The target was an SMI1/KNR4 family protein from Pseudomonadota.

Target sequence: MVGYHEFELRRIERLYGINIGGDFSEFLLKAGRCDGGVIGDDPLIIYRPTWSVRTHLLFQVNFFNGLQEIGAFEFINKPFVFSLEAETQYYFLQTRNPDDMQVYHYDENAESVQGTGLTLENYLIDILQRYPIGGVVCKGELLDF

Starting minibinder: MSELLKKIIKFIDFLDIDDKAMEKFDSLFLVIAKKYSPQAKEELKEYLKKKGLSGGLSEERIEKQFEHFKNNETFEWFLNMFDFIDDKLDDNQ

Computed backbone of the complex, before any changes:
């Protein structure tokens, strides 16, 4: 597993407009760049090898704009999407309180936002059961061009 | 042109997205420019028209988004993002 350095988490915060803490900080510090073959890249957008910083930024800004378009302003609390299921189901953190590990769900087809009732840890456990890990090392990059 | 406008334009060129994708973002970038100054907004609007990237612009949509964007937090995020990309592109040239 390969993660970010602490100073790189501060740069991610500024670039993506978020606060990184709690289990999300631990995840990024430990495995944010490379999962060591034990988490998998589906559906986690953290590990999309074809996604440059350009693609990540466009994705997050598009998500932010999408929440505004449907009037979901109460969910715009420094949001960060970390998982995308079926290209239409967005799972995100509200990072204004960096210790808040509640996972929220935006359904693009239904144009709805709601809490999942899962913490980040419990969501990750759930996807490990639903998405097979092929033993392939998965990588991603949020900062480097 | 203003320093901010140069950075926004550089960021839009960095995104390198087609007209269809840009239609989802054009009002957002105009809101950011408007927050800086009315002149910056109008200059960005002309740039988008010149590049063919200004489909379907709506002043009503811009004003609606501006009302919700007027807290400084979101504006600061976009400024930081523009600055970060501006610095990275200069280093890579």
């Amino acid at each position: 597993m390969v993660g970010y350095h602490e100073f790189e988490l501060r740069r991610i915060e500024r670039l993506y407009g978020i606060n990184i803490g709690g289990d999300f900080s631990e995840f990024l510090l430990k495995a944010g760049r490379c999962d060591g073959g034990v988490i998998g890249d589906d559906p986690l957008i953290i590990y999309r090898p074809t996604w440059s910083v350009r693609t990540h930024l466009l994705f997050q800004v598009n998500f932010f704009n999408g929440l505004q378009e449907i009037g979901a302003f109460e969910f715009i609390n420094k949001p960060f999407v970390f998982s995308l299921e079926a290209e239409t189901q967005y799972y995100f953190l509200q990072t204004r309180n960096p210790d808040d590990m509640q996972v929220y769900h935006y359904d693009e087809n239904a144009e709805s936002v709601q809490g999942t009732g899962l913490t980040l840890e419990n969501y990750l456990i759930d996807i490990l059961q639903r998405y097979p890990i092929g033993g392939v090392v998965c990588k991603g990059e949020l900062l480097d061009f | 042109m203003s320093e901010l406008l140069k950075k926004i334009i550089k960021f839009i060129d960095f995104l390198d997205i087609d007209d269809k994708a840009m239609e989802k973002f054009d009002s957002l970038f105009l809101v950011i420019a408007k927050k800086y100054s009315p002149q910056a907004k109008e200059e960005l609007k002309e740039y988008l028209k010149k590049k063919g990237l200004s489909g379907g612009l709506s002043e009503e949509r811009i004003e609606k988004q501006f009302e919700h964007f007027k807290n400084n937090e979101t504006f600061e995020w976009f400024l930081n993002m523009f600055d970060f990309i501006d610095d990275k592109l200069d280093d890579n040239q």

All structures and outcomes described here were computed rather than measured.

In step 1, with F14→Y/F25→E/F84→R in the binder, predicted binding fell sharply. No reliable complex was obtained. Binder F14 had lain against target R54 and F145, F25 against target L58, V61 and N62, and F84 against target L15, L143 and F145. Placing charges on the latter two, largely nonpolar patches was probably costly. The starting sequence remained the working design.

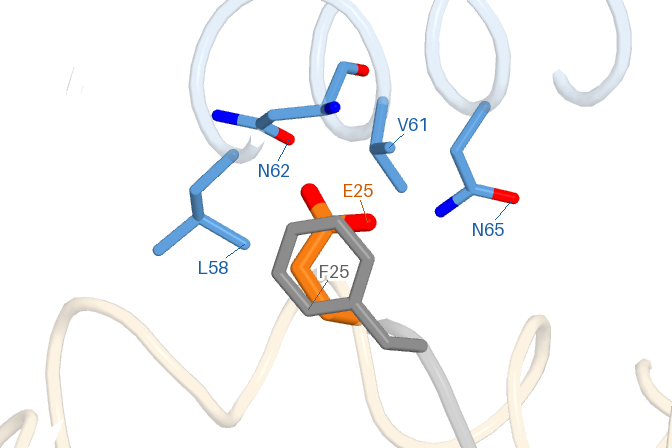
Binder F25→E beside target L58, V61, N62 and N65, with the old side chain gray, the new one orange and target residues blue. The close-ups each come from a single predicted structure, whose polar contacts are dashed; only those that persist from model to model count as bonds in the text.

In step 2, the T74→F/W77→Q/N80→S change was predicted to help binding. In binder helix 5, F74 offered target F64 a larger nonpolar partner than threonine had. Q77 gave up the tryptophan's packing on target V61 and F64 and hydrogen-bonded to the backbone of target Y16 and P79. S80 bonded to the backbone of target R14, a residue the asparagine had only grazed. Credit could not be divided, and all three substitutions entered the working design.

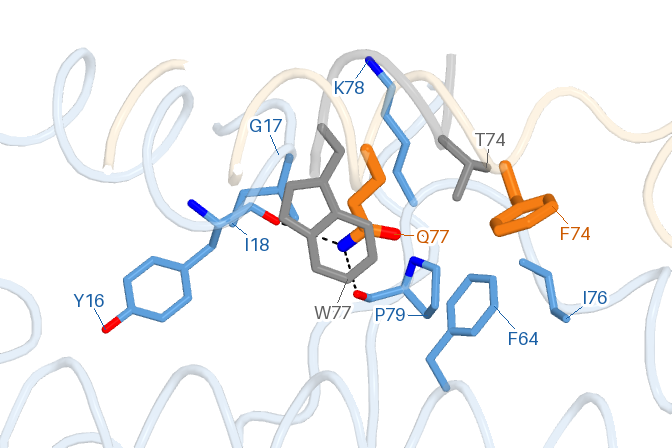
Binder W77→Q/T74→F with target Y16, G17, F64, K78 and P79.

In step 3, F25→V/F78→M/K88→Y improved predicted affinity over the working design. Binder V25 kept target V61 and N62 but lost L58. M78 retained target F64, which binder Q77 and M81 now also reached, perhaps because the smaller side chains allowed a closer fit. Y88 stayed on target F145 while removing a positive charge near target R11. All three were carried forward.

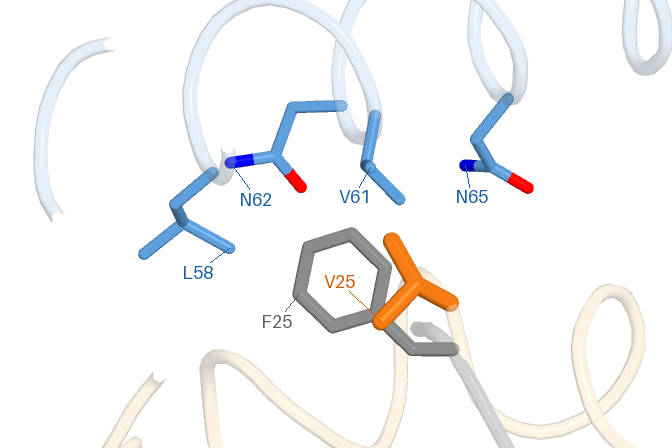
Binder F25→V with target L58, V61, N62 and N65.

In step 4, in the presence of L28→H/F84→L/Y88→W, modelled binding was greatly diminished. The set gave no dependable binding geometry and was dropped. Binder L28 had been marginal and Y88 had rested on target F145, whereas F84 had spanned target R11, R14, L15 and F145. Loss of that broad ring was one plausible cause.

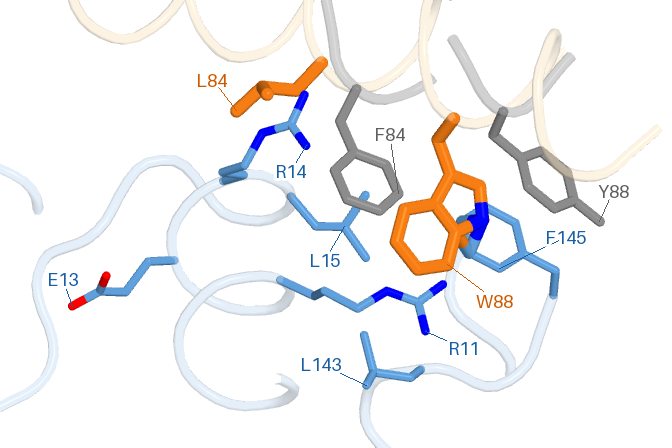
Binder F84→L/Y88→W near target R11, R14, L15 and F145.

In step 5, the F14→Y/D16→E/L28→M change was roughly neutral for predicted binding. Binder Y14 held target R54 but lost V53 and F145. The longer E16 formed a salt bridge with target R54, and M28 settled against target V61, F64 and N65. Gains and losses may have cancelled, and nothing was adopted. Tolerance of Y14 here pointed to the two charged substitutions as the likelier problem in step 1.

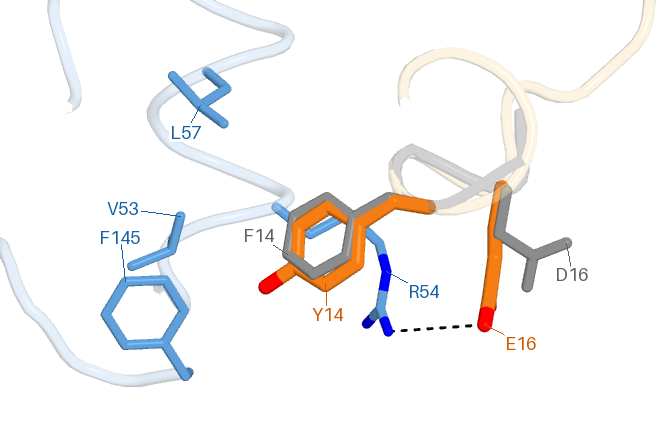
Binder F14→Y/D16→E with target V53, R54, L57 and F145.

In step 6, F14→L/S80→D/F84→I left predicted affinity far below that of the working design. The complex could not be modelled with confidence, and the set was discarded. It removed both binder phenylalanines touching target F145, along with the serine bonded to the target R14 backbone. Aliphatic side chains may have covered these surfaces less well than rings.

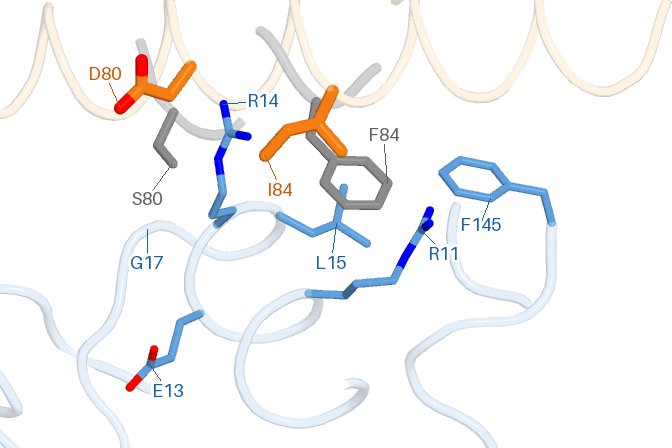
Binder F84→I/S80→D near target R11, R14, L15 and F145.

In step 7, with F11→L/Q77→R, computed binding was much weaker. No credible placement emerged, and neither substitution was kept. Binder F11, in helix 1, had packed on target L57 and V61. Arginine at binder position 77 may have suited the backbone site at target Y16 and P79 poorly, since it added a positive charge beside target K78.

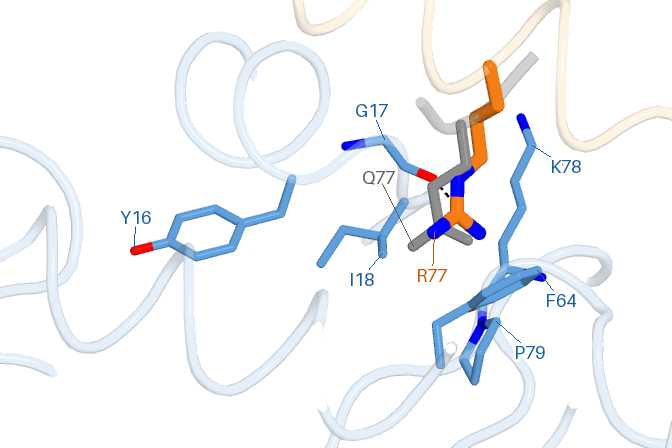
Binder Q77→R near target Y16, G17, K78 and P79.

In step 8, the Q65→H/Y88→K change made little difference to predicted binding. Binder H65, in helix 4, kept target Q68 and added a hydrogen bond to E69. K88 still lay on target F145 but restored the like charge near R11. Either these effects offset each other or both were small. The working design stood.

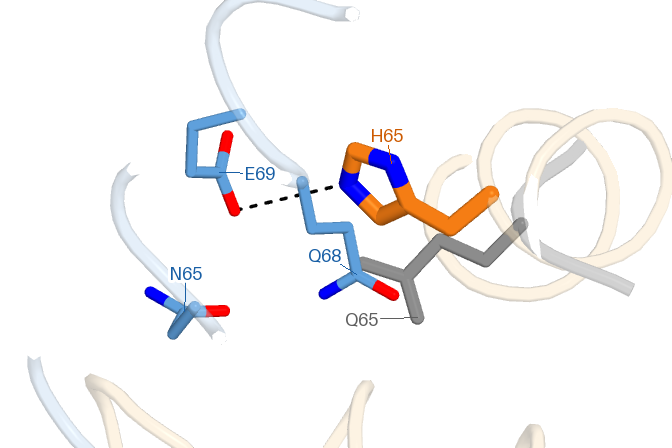
Binder Q65→H with target N65, Q68 and E69.

In step 9, F14→W/I17→S/L28→Y greatly lowered predicted affinity. Binder W14 kept the phenylalanine's partners and added target L57, and Y28 reached target F64. However, S17 abandoned the loop's contact with target L58, and binder F11 and F74 lost target V61 and I76, respectively. The bulkier rings may have shifted the binder, though the contacts did not clearly explain so large a drop. The set was rejected.

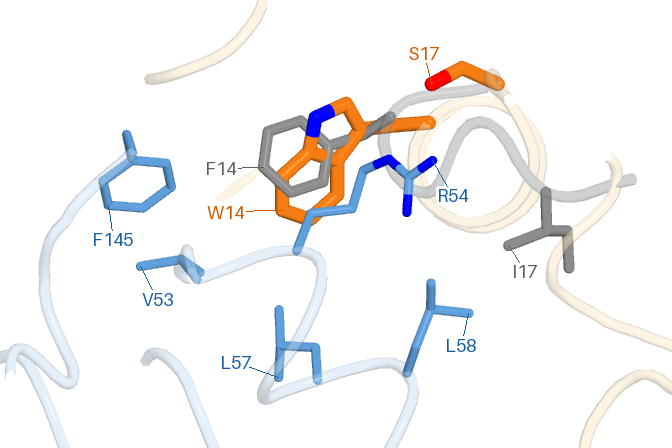
Binder F14→W/I17→S with target V53, R54, L57, L58 and F145.

In step 10, in the presence of F14→L/K24→G/M78→Q, predicted binding was severely reduced. No trustworthy complex resulted, and the set was dropped. Besides removing the ring at binder position 14, it put a polar amide where M78 had met target F64. Binder K24 had bonded to target N65 through its backbone, which glycine could also do, but glycine may have destabilized helix 2.

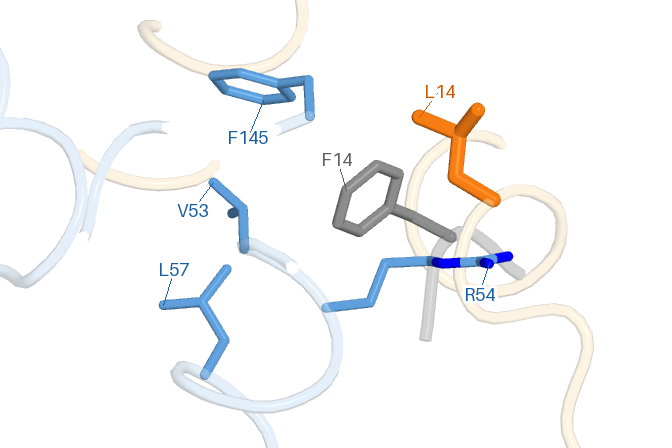
Binder F14→L near target V53, R54, L57 and F145.

In step 11, the M81→A/Y88→D change was predicted to hurt binding. Binder M81 had reached target Y16, L57 and F64, whereas alanine only brushed target R14 and L15, probably leaving a gap in the hydrophobic center. D88 lost target F145 and formed no salt bridge with nearby target R11. Both original residues were retained.

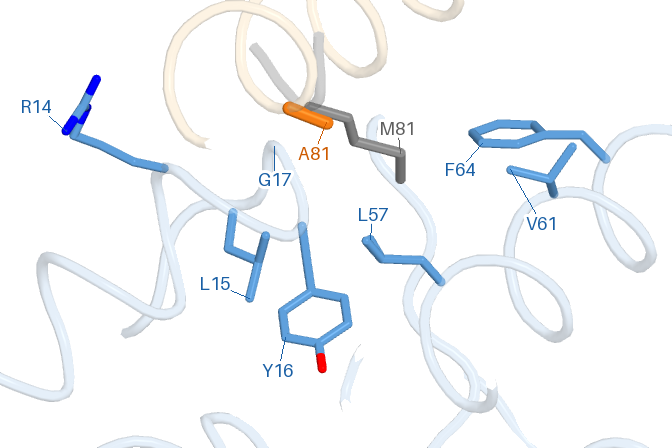
Binder M81→A with target L15, Y16, L57 and F64.

In step 12, F29→M/F69→L/N72→R left predicted affinity about level with the working design. Binder M29 drew back from target V61, L69 kept target F73 but lost Q68 and I76, and R72 only skimmed target F73 and E74. The lost packing apparently mattered little. None was carried forward.

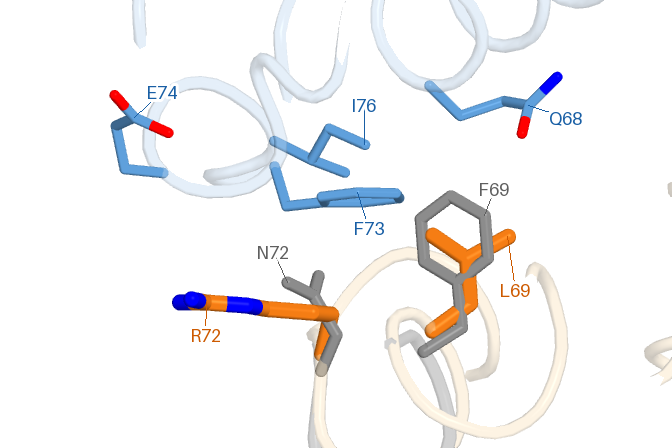
Binder F69→L/N72→R with target Q68, F73, E74 and I76.

In step 13, with E73→P/F84→Y, modelled binding appeared unaffected. Binder P73 exchanged a salt bridge with target R96 for packing on target K78 and R96. Y84 preserved the phenylalanine's contacts and hydrogen-bonded to target R11, consistent with a site that favored an aromatic ring. The working design was unchanged.

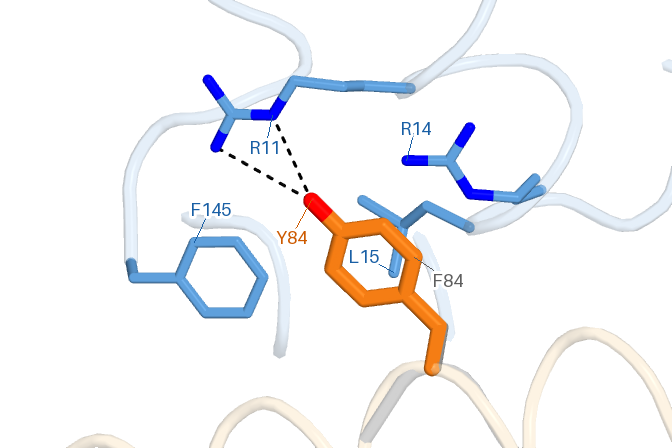
Binder F84→Y with target R11, R14, L15 and F145.

In step 14, the L15→Y/F84→Q change was predicted to hurt binding badly. The binder found no convincing position, and the pair was discarded. Binder L15 had fitted against target R54, L57 and L58, where tyrosine may have been too large, and glutamine again removed the ring at binder position 84.

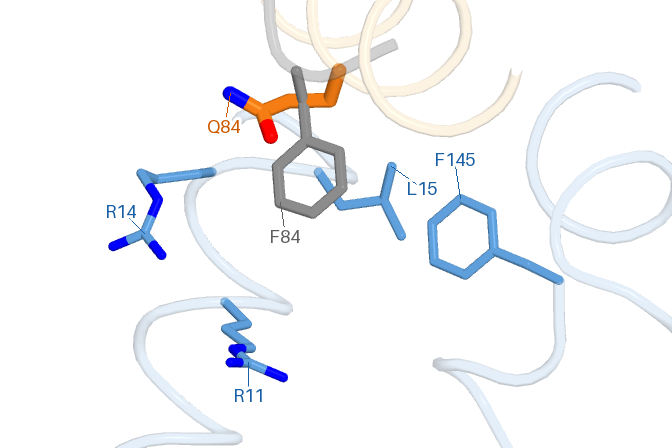
Binder F84→Q near target R11, R14, L15 and F145.

In step 15, F11→I/R61→Q/I85→Q sharply diminished predicted affinity. The structure was too uncertain to interpret, and the set was not kept. Binder F11 and I85 had both covered target L57, while R61 had bonded to target N65 and paired with E69. Losing nonpolar cover, the salt bridge or both could have been responsible.

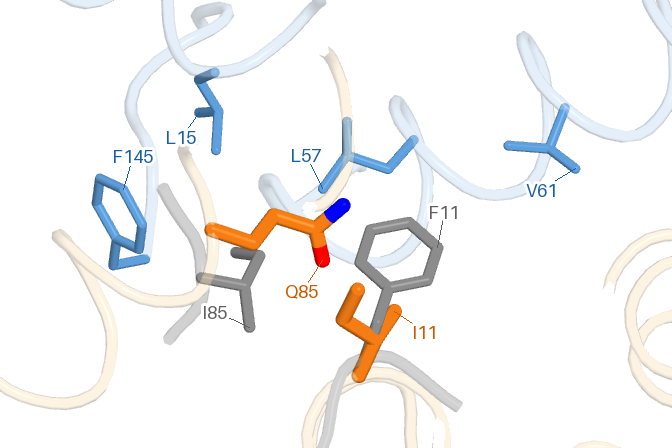
Binder I85→Q/F11→I near target L15, L57, V61 and F145.

In step 16, in the presence of S80→E/F84→Q, computed binding was far weaker. Binder E80 lost the serine's hydrogen bond to the target R14 backbone, and Q84 kept target R14 and L15 but not R11 or F145. The salt bridge from binder D87 to target R14 also disappeared, suggesting that this end of helix 5 had loosened. The pair was rejected.

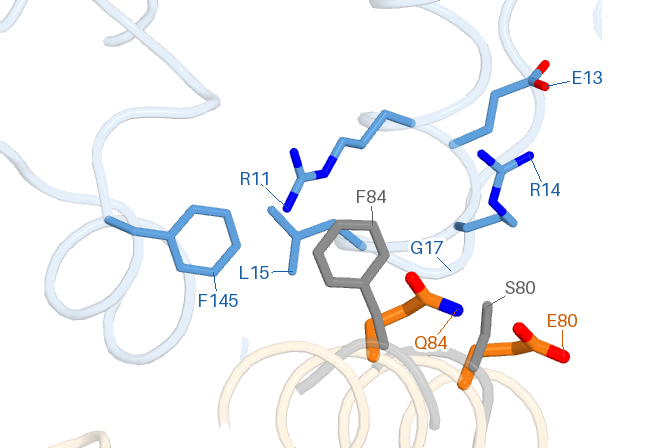
Binder F84→Q/S80→E with target R11, R14, L15 and F145.

In step 17, the Q77→W/F84→D change was strongly unfavorable for predicted binding. Binder W77 bonded to the backbone of target Y16 and G17 and regained V61, but binder M78 and M81 lost target F64 and Y16, respectively. D84 formed a salt bridge with target R14 yet lost R11 and F145. The new polar contacts apparently could not make up for the lost packing, and neither substitution was adopted.

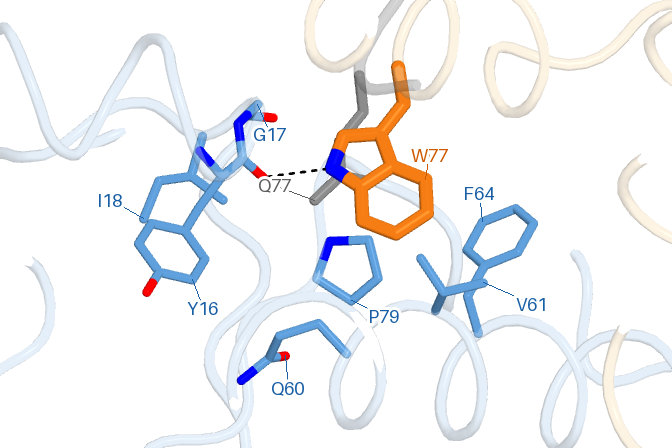
Binder Q77→W with target Y16, G17, Q60, V61 and F64.

In step 18, L28→V/Q65→R raised predicted affinity above that of the working design. Binder V28 packed on target V61 and N65, which leucine had scarcely reached. R65 hydrogen-bonded to target N65 and Q68, lay against F73 and formed a salt bridge with E69, as suited a long, positive side chain. Binder V25 also gained target L58, and S27 bonded to target N65, suggesting a closer seating of helix 2. Both substitutions joined the working design.

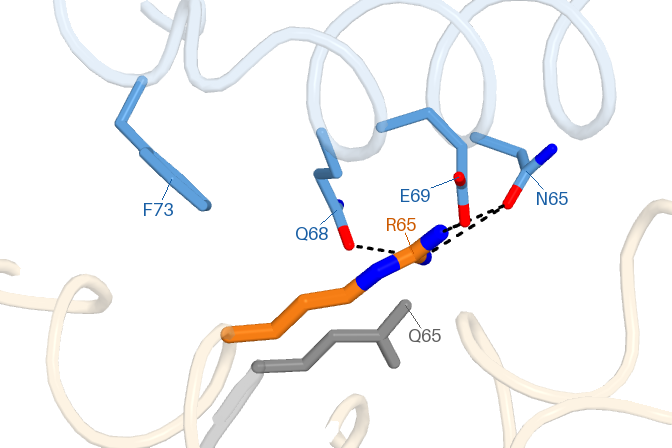
Binder Q65→R with target N65, Q68, E69 and F73.

In step 19, with I32→S/S54→D/E73→P, predicted binding dropped steeply. No reliable complex formed, and the set was discarded. Binder I32 and S54 had made no persistent target contact, and P73, despite removing the salt bridge to target R96, had been tolerated in step 13. The contacts thus offered little explanation, though S32 or D54 may have disturbed the binder's own fold.

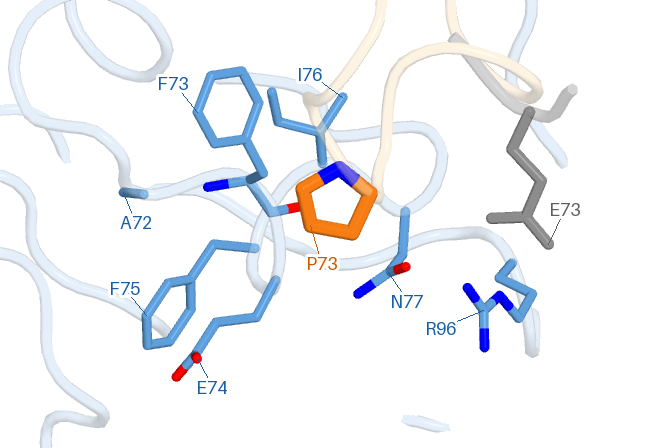
Binder E73→P, overlaid on the earlier design's pose, near target F73, I76, N77 and R96.

The best design overall came from step 18 and carried F25→V/L28→V/Q65→R/T74→F/W77→Q/F78→M/N80→S/K88→Y. Its interface was confidently modelled, and it was predicted to bind far better than the starting sequence.

Final sequence: MSELLKKIIKFIDFLDIDDKAMEKVDSVFLVIAKKYSPQAKEELKEYLKKKGLSGGLSEERIEKRFEHFKNNEFFEQMLSMFDFIDDYLDDNQ

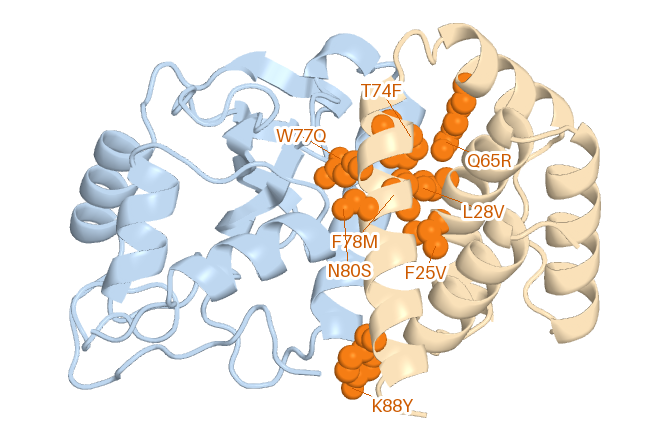
The whole final complex, with the target pale blue, the binder pale orange and side chains differing from the start as orange spheres.

Because substitutions were always combined, preferences at single positions remained inferences. The predictions favored nonpolar cover of target L57, L58, V61 and F64, supplied by binder F11, L15, I17, F74, M78, M81 and I85, with compact valines at 25 and 28. They favored phenylalanine or tyrosine at binder position 14, against target R54, and at 84, against target R11, R14, L15 and F145. Around this core, they favored neutral hydrogen-bonding side chains, binder Q77 and S80, facing exposed target backbone, and a long, positive R65 facing target N65, Q68 and E69. Binder positions 29, 69, 72 and 73 appeared more tolerant, and 88 accepted tyrosine or lysine.

The predictions argued against nonaromatic residues at binder positions 14 and 84, alanine at 81, acids at 80, and polar or charged residues on the hydrophobic core. Added bulk at binder positions 14, 15, 28 and 77 was also suspect when it meant tryptophan or a new ring, and extra salt bridges showed little sign of compensating for lost packing.